# Mutations in a nanobody designed against the molybdopterin synthase sulfur carrier subunit

The target is the molybdopterin synthase sulfur carrier subunit from Enterobacterales.

Target sequence: MTTKNIIVNVTIPKAIGNSKSLSLEKNSTVMDVIKKLNQPMLVEKIMKSGSDFNQFVLIYLNNQRIKDPSICLTTDSSIEVIIPMAGG

Starting nanobody, numbered sequentially along the chain: EVQLLESGGGEVQPGGSLRLSCAASGFTGTFDWMSWYRQAPGKQREWVSTINEGGGTIYAESVKGRFTISRDNAKNTLYLQMSSLRAEDTAVYYCAAIGRPEGDGGPYQYWGQGTLVTVKP

The predicted pose of the binder on its target:
């Protein structure tokens, strides 16, 4: 049994998309997870420009607020994306 | 328990002003963001404005230049100063906030019960 892949559960606002469970290589970044959602309009809402998060979008990694998309994931993880403009 | 309580709604003439407040109780710390939403009769709830923990503000296009969001972190209170009010601003206004209470769980999104703003025709 290999452990080189990790499972990342991504919760996104219901109004803008479906939550997903993704398989990624160990040491993938949070940015890699967001891009793997394969939803370009959602990526555009989450990211500012280049490699930073939109300052009004909240990203929680394992229930902790993060501001750095380059954080590497080494274990199965949960990411929650909260976007105020996506509804209420 | 965390509670958000809006106040300041009422009736006003077109072109008038109102200031809404949302007092948060039962939360230790600073919310990651606080927002105003509104829901007009027969319509879906829509986002109005957000202020983040660093004081950055963003507004829906329909209210830019007329509404000002602010917060007092020491009192855990959110404000919405509304000016140049129009009939289309008539709605129930809801306060919302996101944060992690101490001791974990969360993050949680909290909602108030709303305050009615009526702009007379």
């Amino acid at each position: 049994m290999t452990t080189k892949n990790i499972i990342v559960n991504v919760t996104i606002p219901k109004a803008i998309g479906n939550s997903k469970s993704l398989s990624l290589e160990k040491n993938s970044t949070v940015m890699d997870v967001i891009k793997k959602l394969n939803q370009p309009m959602l990526v555009e809402k989450i990211m500012k420009s280049g490699s930073d998060f939109n300052q009004f979008v909240l990203i929680y990694l394992n229930n902790q607020r993060i501001k750095d998309p380059s954080i590497c994931l080494t274990t199965d993880s949960s990411i929650e994306v909260i976007i105020p403009m996506a509804g209420g | 328990e965390v509670q958000l309580l809006e106040s300041g709604g009422g009736e006003v003439q077109p072109g008038g002003s109102l200031r809404l407040s949302c007092a948060a109780s039962g939360f230790t710390g600073t919310f990651d963001w606080m927002s105003w939403y509104r829901q007009a009769p027969g319509k879906q709830r829509e986002w109005v404005s957000t202020i983040n923990e660093g004081g950055g503000t963003i507004y829906a296009e329909s209210v830019k230049g007329r509404f000002t969001i602010s917060r007092d972190n020491a009192k855990n209170t959110l404000y919405l100063q509304m000016s140049s009010l129009r009939a289309e601003d008539t709605a129930v206004y809801y306060c919302a906030a996101i944060g992690r209470p101490e001791g974990d769980g969360g993050p949680y999104q909290y909602w108030g019960q709303g305050t009615l703003v009526t702009v007379k025709p």

All structures and binding outcomes here are computational estimates, and none has been measured.

## Mutant 1: I58->L and G106->P

In the binder, I58 of CDR2 lies against target F56 and M85, while G106 of CDR3 grazes target N63. Predicted binding under I58->L and G106->P is preserved. L58 keeps F56 but loses M85, P106 remains marginal, and binder P107 gains contact with target I82. Exchanging similar hydrophobic side chains seems to matter little here. The starting design remains the best design so far.

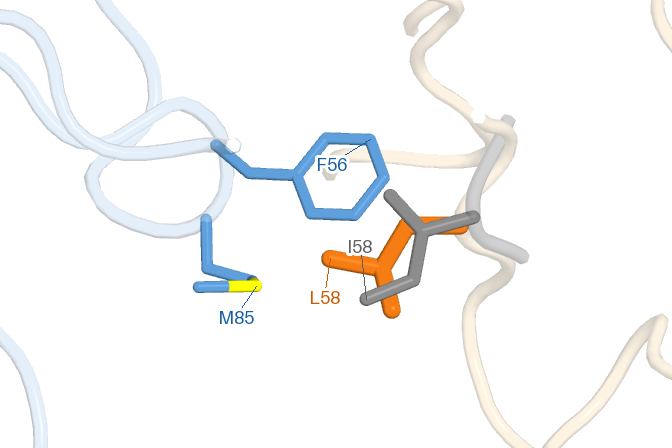
I58->L beside target F56 and M85, with the old side chain in gray, the new one in orange and target residues in blue. These views use one predicted model apiece and draw its polar contacts as dashes; the text counts only contacts that most of the models share.

## Mutant 2: R100->Y and G106->N

R100 in CDR3 contacts target Y60 and N63 and hydrogen-bonds to the N63 backbone, whereas G106 only brushes N63. Once R100->Y and G106->N are introduced, the modelled interaction persists essentially unaltered. Y100 retains Y60 and bonds to the target backbone at N63 and R65, and N106 bonds to N63. The new hydrogen bonds may merely replace bonds to water. Neither mutation is kept.

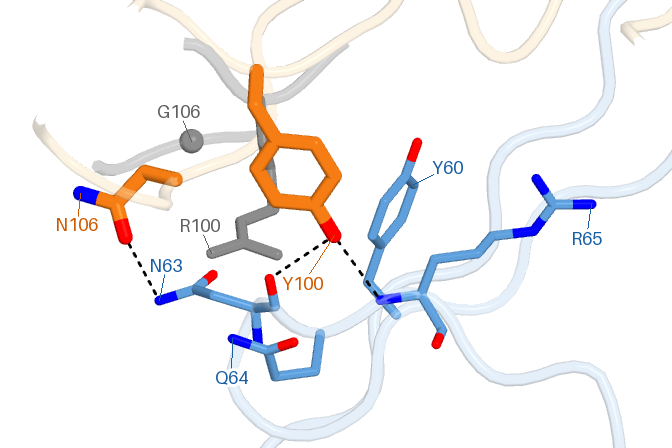
R100->Y and G106->N with target Y60, N63, Q64 and R65.

## Mutant 3: I58->L and P107->Y

Binder I58 touches target F56 and M85, and P107 in CDR3 rests against target Y60 and N63. I58->L and P107->Y, when placed in the best design so far, leave predicted binding about where it was. L58 holds the same partners. Y107 contacts target Y60, E80 and I82 and hydrogen-bonds to E80, but neither it nor binder R100 now rests against N63. Gains and losses may cancel, and the pair is set aside.

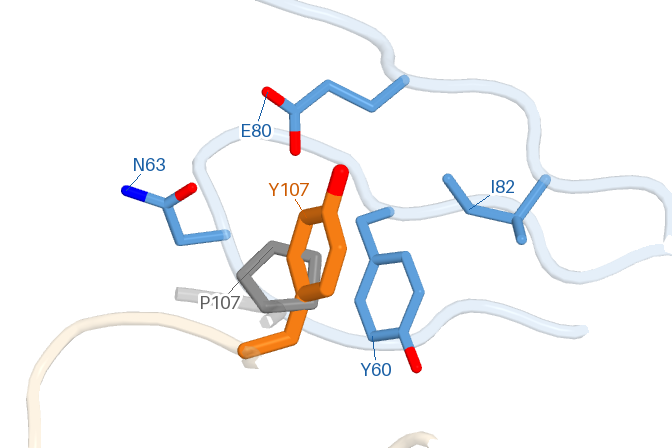
P107->Y with target Y60, N63, E80 and I82.

## Mutant 4: N52->L

N52 in CDR2 hydrogen-bonds to the backbone and side chain of target Q55 and leans on target F56. The N52->L variant is expected to bind the target worse. Leucine still reaches F56, but its hydrocarbon side chain cannot form hydrogen bonds. Because the residues are similar in size, loss of the polar link to Q55 is the likely cause. N52 stays.

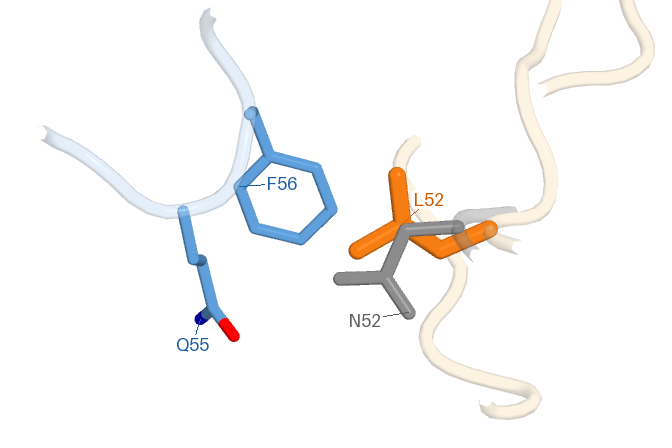
N52->L with target Q55 and F56.

## Mutant 5: D32->W

D32 in CDR1 forms a salt bridge with target R65, hydrogen-bonds to target Y60 and touches target L58. Predicted binding under D32->W is impaired. Tryptophan lies against the same residues but makes neither polar interaction. Added nonpolar surface apparently cannot replace a carboxylate that complements both the arginine charge and the tyrosine hydroxyl, so D32 is retained.

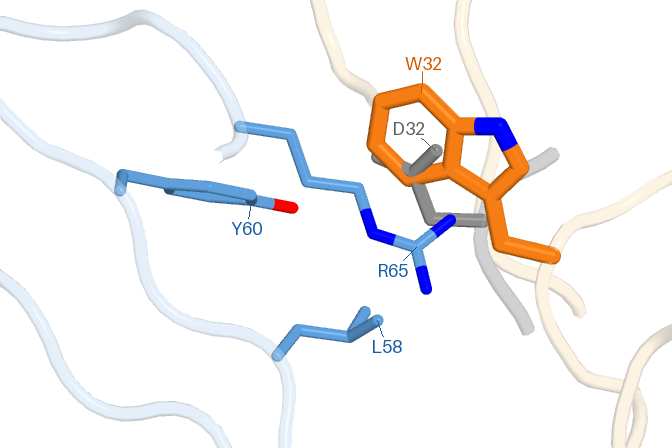
D32->W with target L58, Y60 and R65.

## Mutant 6: T50->V

T50 in CDR2 sits against target P84. Once T50->V is introduced, the computed interaction weakens. Valine, which has a methyl group in place of the threonine hydroxyl, keeps P84 and adds target F56, so the contacts do not explain the decline. The hydroxyl might support the binder's own local structure. The mutation is dropped.

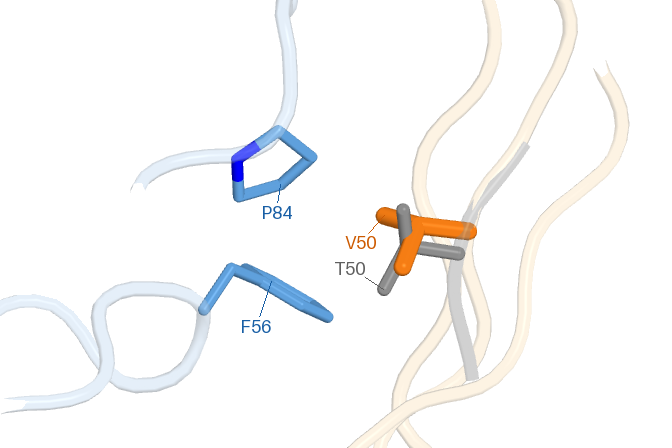
T50->V with target F56 and P84.

## Mutant 7: Q109->R

Q109 in CDR3 has no consistent contact with the target. Q109->R, when placed in the best design so far, produces a large favorable shift in predicted binding. R109 forms a salt bridge with target E80 and lies along target I82, while binder W33 gains target G88. Arginine probably suits this target strand because its long stem can cover the isoleucine while its charged tip reaches a glutamate that the binder had left unpaired. This mutant becomes the best design so far.

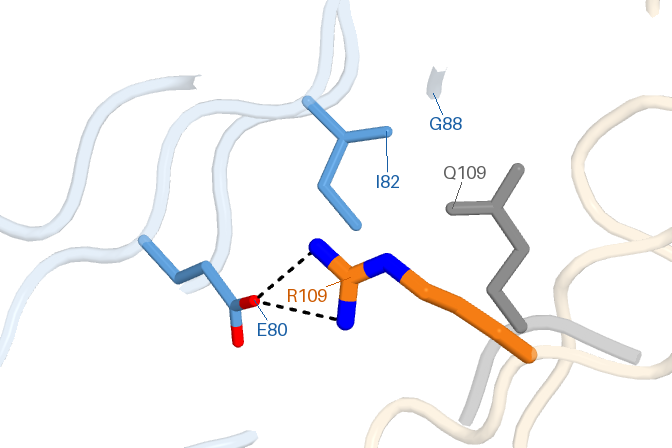
Q109->R with target E80, I82 and G88.

## Mutant 8: N52->H and R109->S

Binder N52 bonds to target Q55 and touches F56, and the newly installed R109 engages target E80 and I82. The variant with N52->H and R109->S is predicted to bind far worse. It cannot be placed reliably on the target, so its contacts are unknown. Serine lacks arginine's reach and charge, and histidine may not reproduce asparagine's bonding geometry, but their effects cannot be separated. Both are discarded.

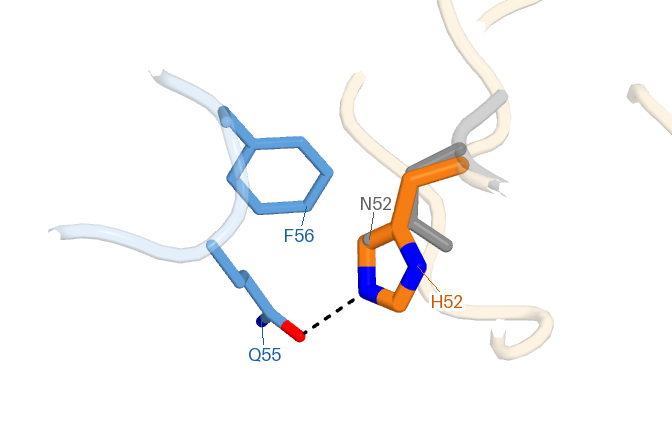
N52->H with target Q55 and F56.

## Mutant 9: S35->K and R100->L

S35 in CDR1 skims target P84. Binder R100 lies against target Y60 and N63 and, in the current design, hydrogen-bonds to target Q64 as well as the N63 backbone. Predicted binding under S35->K and R100->L is severely impaired, and no dependable bound structure emerges. Lysine may force bulk and charge into a confined site, while leucine gives up arginine's side-chain hydrogen bonding. Either could be responsible, and neither is kept.

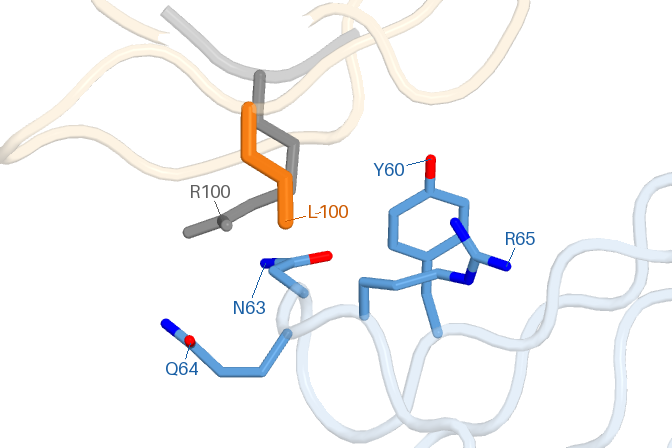
R100->L with target Y60, N63, Q64 and R65.

## Mutant 10: W33->E and I58->L

W33 in CDR1 spans target L58, I82, P84 and G88, and binder I58 now touches only target F56. Once W33->E and I58->L are introduced, the modelled interaction stays about the same. E33 contacts target F56 and L58, and binder L58 contacts target F56 and M85. Tolerance of so drastic a substitution suggests that the tryptophan contributes less than its broad footprint implies, although the leucine could be compensating. The pair is not carried forward.

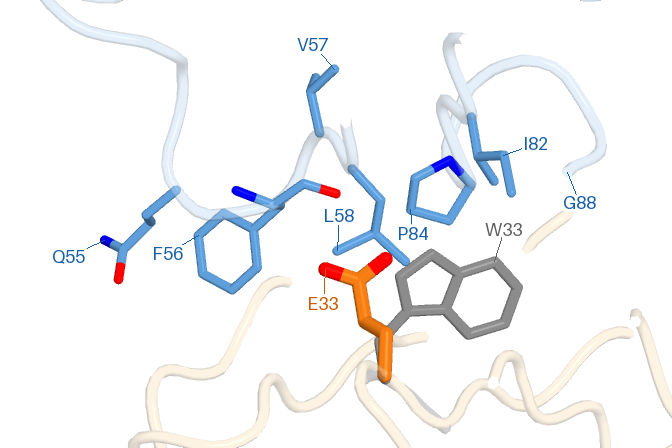
W33->E with target residues including F56, L58, I82, P84 and G88.

## Mutant 11: I58->L and I98->E

Binder I58 rests on target F56, and I98 in CDR3 covers the target strand residues L58 and I82. I58->L and I98->E, when placed in the best design so far, cause a large unfavorable shift in predicted binding. Binder L58 keeps F56, but E98 scarcely reaches its hydrophobic neighbors. Among other rearrangements, binder W33 and Y37 lose their links to target G88, and binder R100 loses its bond to target Q64.

Since I58->L appears in several neutral mutants, the glutamate is the likelier cause, as a charge is costly to desolvate against a nonpolar surface. Both mutations are rejected.

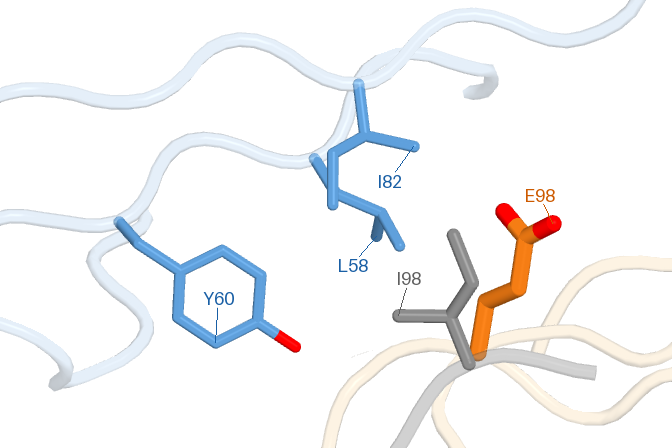
I98->E with target L58, Y60 and I82.

## Mutant 12: D32->L and P107->F

Binder D32 touches target L58 and makes polar links to target Y60 and R65, while binder P107 abuts Y60. The variant with D32->L and P107->F is expected to bind far worse. Its modelled placement is too uncertain to assign contacts. Removal of the carboxylate plausibly contributes, as with D32->W, and replacing proline may also loosen CDR3. The best design so far is unchanged.

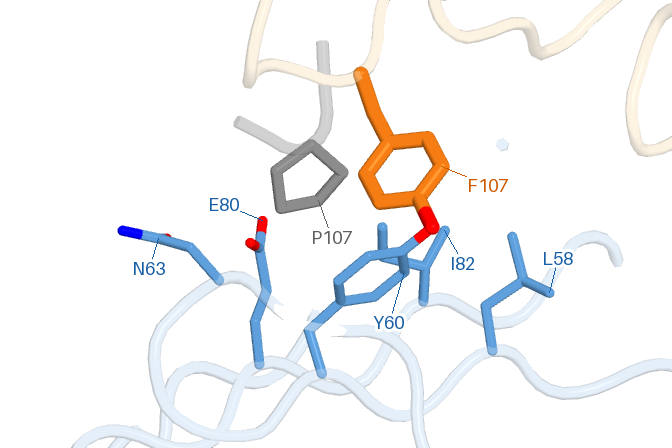
P107->F with target L58, Y60, N63, E80 and I82.

## Mutant 13: G106->P and R109->Y

In CDR3, G106 lies at the fringe of target N63, and R109 pairs with target E80 while covering I82. Computed binding under G106->P and R109->Y is greatly impaired. P106 stays peripheral, and Y109 keeps I82 without the salt bridge. Binder W33 and Y37 also lose their links to target G88, and binder R100 its bond to target Q64. Because G106->P is tolerated in mutant 1, the missing charge at 109 is the more likely explanation. Neither mutation is adopted.

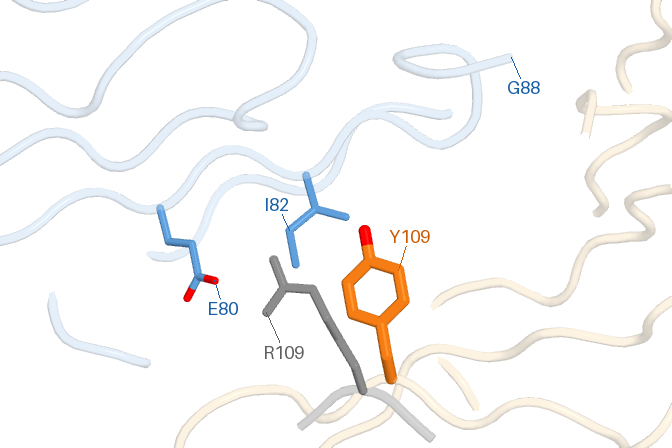
R109->Y with target E80, I82 and G88.

## Mutant 14: G56->P

G56 in CDR2 makes only glancing contact with target Q55 and F56. Once G56->P is introduced, the predicted interaction weakens. Proline sits more fully against both residues, but binder N52 loses its hydrogen bond to the Q55 side chain. The rigid ring may reshape the loop or displace Q55, which would agree with the cost of N52->L. G56 is retained.

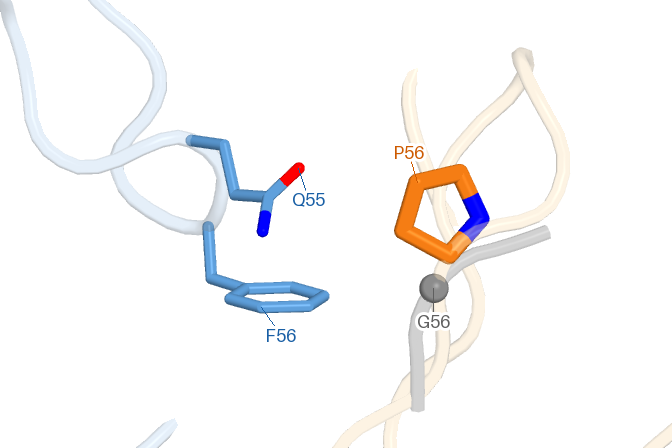
G56->P with target Q55 and F56.

## Mutant 15: W33->A and I98->V

Binder W33 and I98 both contact target L58 and I82, with W33 extending to target P84 and G88. W33->A and I98->V, when placed in the best design so far, favorably shift predicted binding. A33 touches only target L58, V98 keeps both target L58 and I82, and binder P107 gains I82.

Smaller nonpolar side chains may let the loops settle more comfortably against the target strands. Neither mutation is tested alone, so the gain belongs to the pair. Both join R109 in the new best design so far.

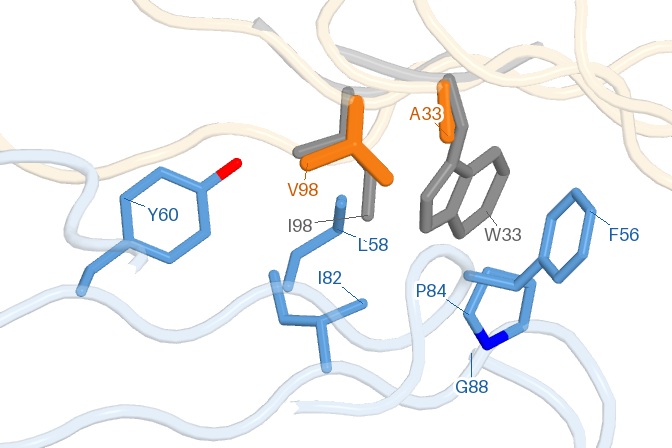
W33->A and I98->V with target F56, L58, Y60, I82, P84 and G88.

## Mutant 16: E53->W and R109->W

E53 in CDR2 forms salt bridges with target R65 and K67. Binder R109 engages target E80 and I82 and now also hydrogen-bonds to the target backbone at G88. The variant with E53->W and R109->W is predicted to bind worse. W53 lies against K67, and W109 against target I82, P84 and G88, with none of the former polar links. Aromatic surface appears to be a poor substitute for charge pairing, though each site's share is unknown. Both are dropped.

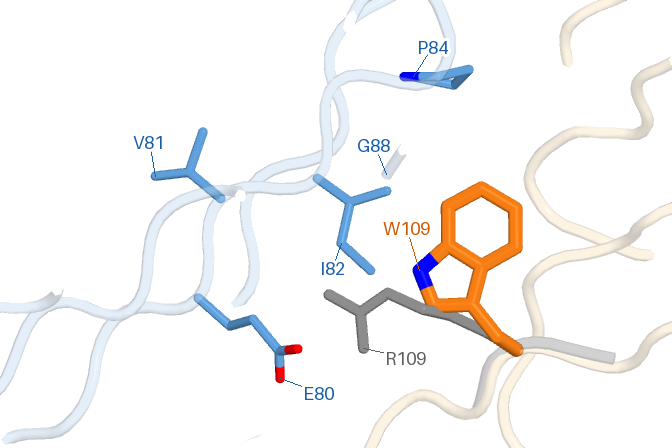
R109->W with target E80, V81, I82, P84 and G88.

## Mutant 17: Y108->T

Y108 in CDR3 lies between interface residues but makes no lasting contact with the target itself. Predicted binding under Y108->T is preserved. Threonine likewise finds no stable partner, which suggests that the aromatic ring here contributes little to recognition. The mutation is not carried forward.

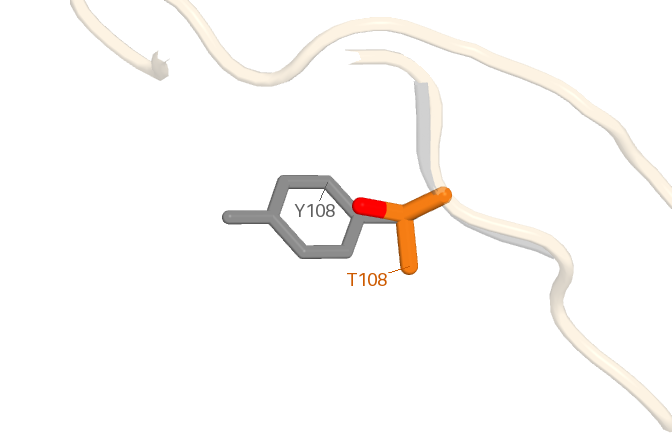
Y108->T, with no target residue near enough to be drawn.

## Mutant 18: G103->S

G103 in CDR3 just reaches target Q64. Once G103->S is introduced, the computed interaction persists much as before. Serine has no regular contact with the target, so this part of the loop seems able to accept a small polar side chain without benefiting from it. G103 stays.

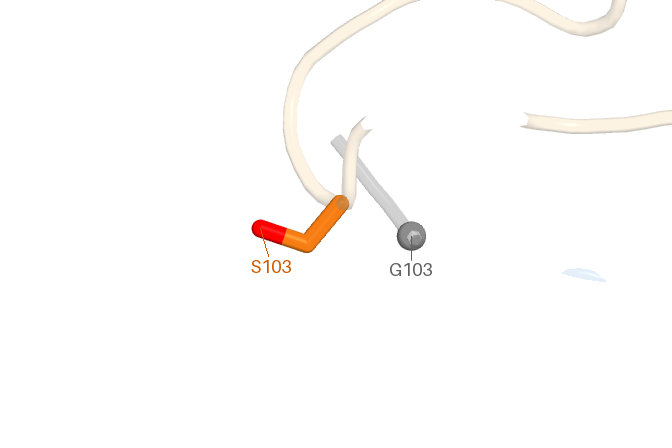
G103->S, with no target residue close enough to appear.

## Mutant 19: G106->E

G106 in CDR3 lightly brushes target N63. G106->E, when placed in the best design so far, unfavorably shifts predicted binding. Glutamate makes fuller contact with N63 but gains no hydrogen bond or salt bridge to the target. Proline and asparagine are tolerated here in mutants 1 and 2, albeit alongside other mutations, so an unpaired negative charge is a likelier cause than the loss of glycine. The mutation is rejected.

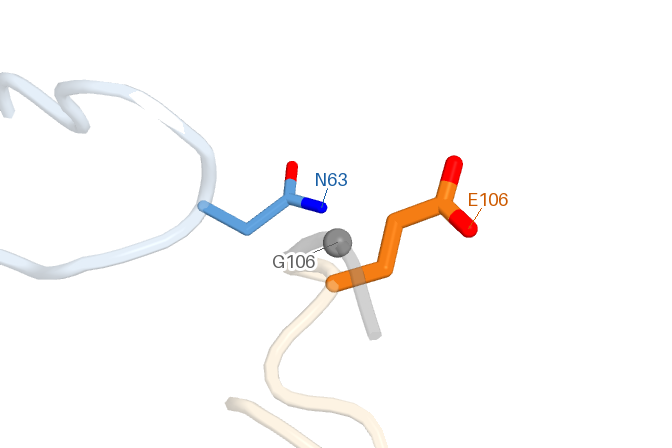
G106->E with target N63.

## The final design

The best design overall carries W33->A, I98->V and Q109->R. It is predicted to bind far better than the starting nanobody, and its interface is modelled with confidence.

Final sequence: EVQLLESGGGEVQPGGSLRLSCAASGFTGTFDAMSWYRQAPGKQREWVSTINEGGGTIYAESVKGRFTISRDNAKNTLYLQMSSLRAEDTAVYYCAAVGRPEGDGGPYRYWGQGTLVTVKP

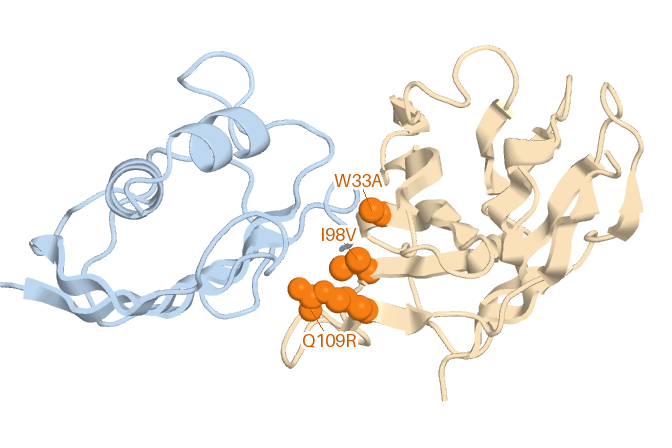
The whole final complex, with the target in pale blue, the binder in pale orange and the side chains changed by W33->A, I98->V and Q109->R as orange spheres.

## What this target wants from a binder

The predictions favor complementary charges around a compact hydrophobic center. Arginine at binder position 109, facing target E80 and I82, gives the largest gain. On the target's basic side, the favored partners are acidic: binder D32 for target R65 and Y60, and binder E53 for target R65 and K67, although E53 is never varied alone. In CDR2, the predictions favor the N52 amide for bonding to target Q55, with glycine at 56 and threonine at 50.

Over target L58 and I82, modest nonpolar side chains fare best, namely binder A33 and V98 together. Binder R100 and P107 cover target Y60, and each can give way to tyrosine in a double mutant with little predicted change. Binder position 58 accepts isoleucine or leucine against target F56. Framework residues Y37 and W47 meet the target loop around P84, but their preferences are untested.

The predictions argue against replacing paired charges or the N52 amide with hydrophobic bulk, placing glutamate at binder position 98 or 106, and stiffening CDR2 with proline at 56. Extra contact alone is a poor guide, since T50->V, G56->P and G106->E all touch the target more yet lower predicted binding. The favored side chains match the charge and polarity of the surface they face and leave neighboring hydrogen bonds intact.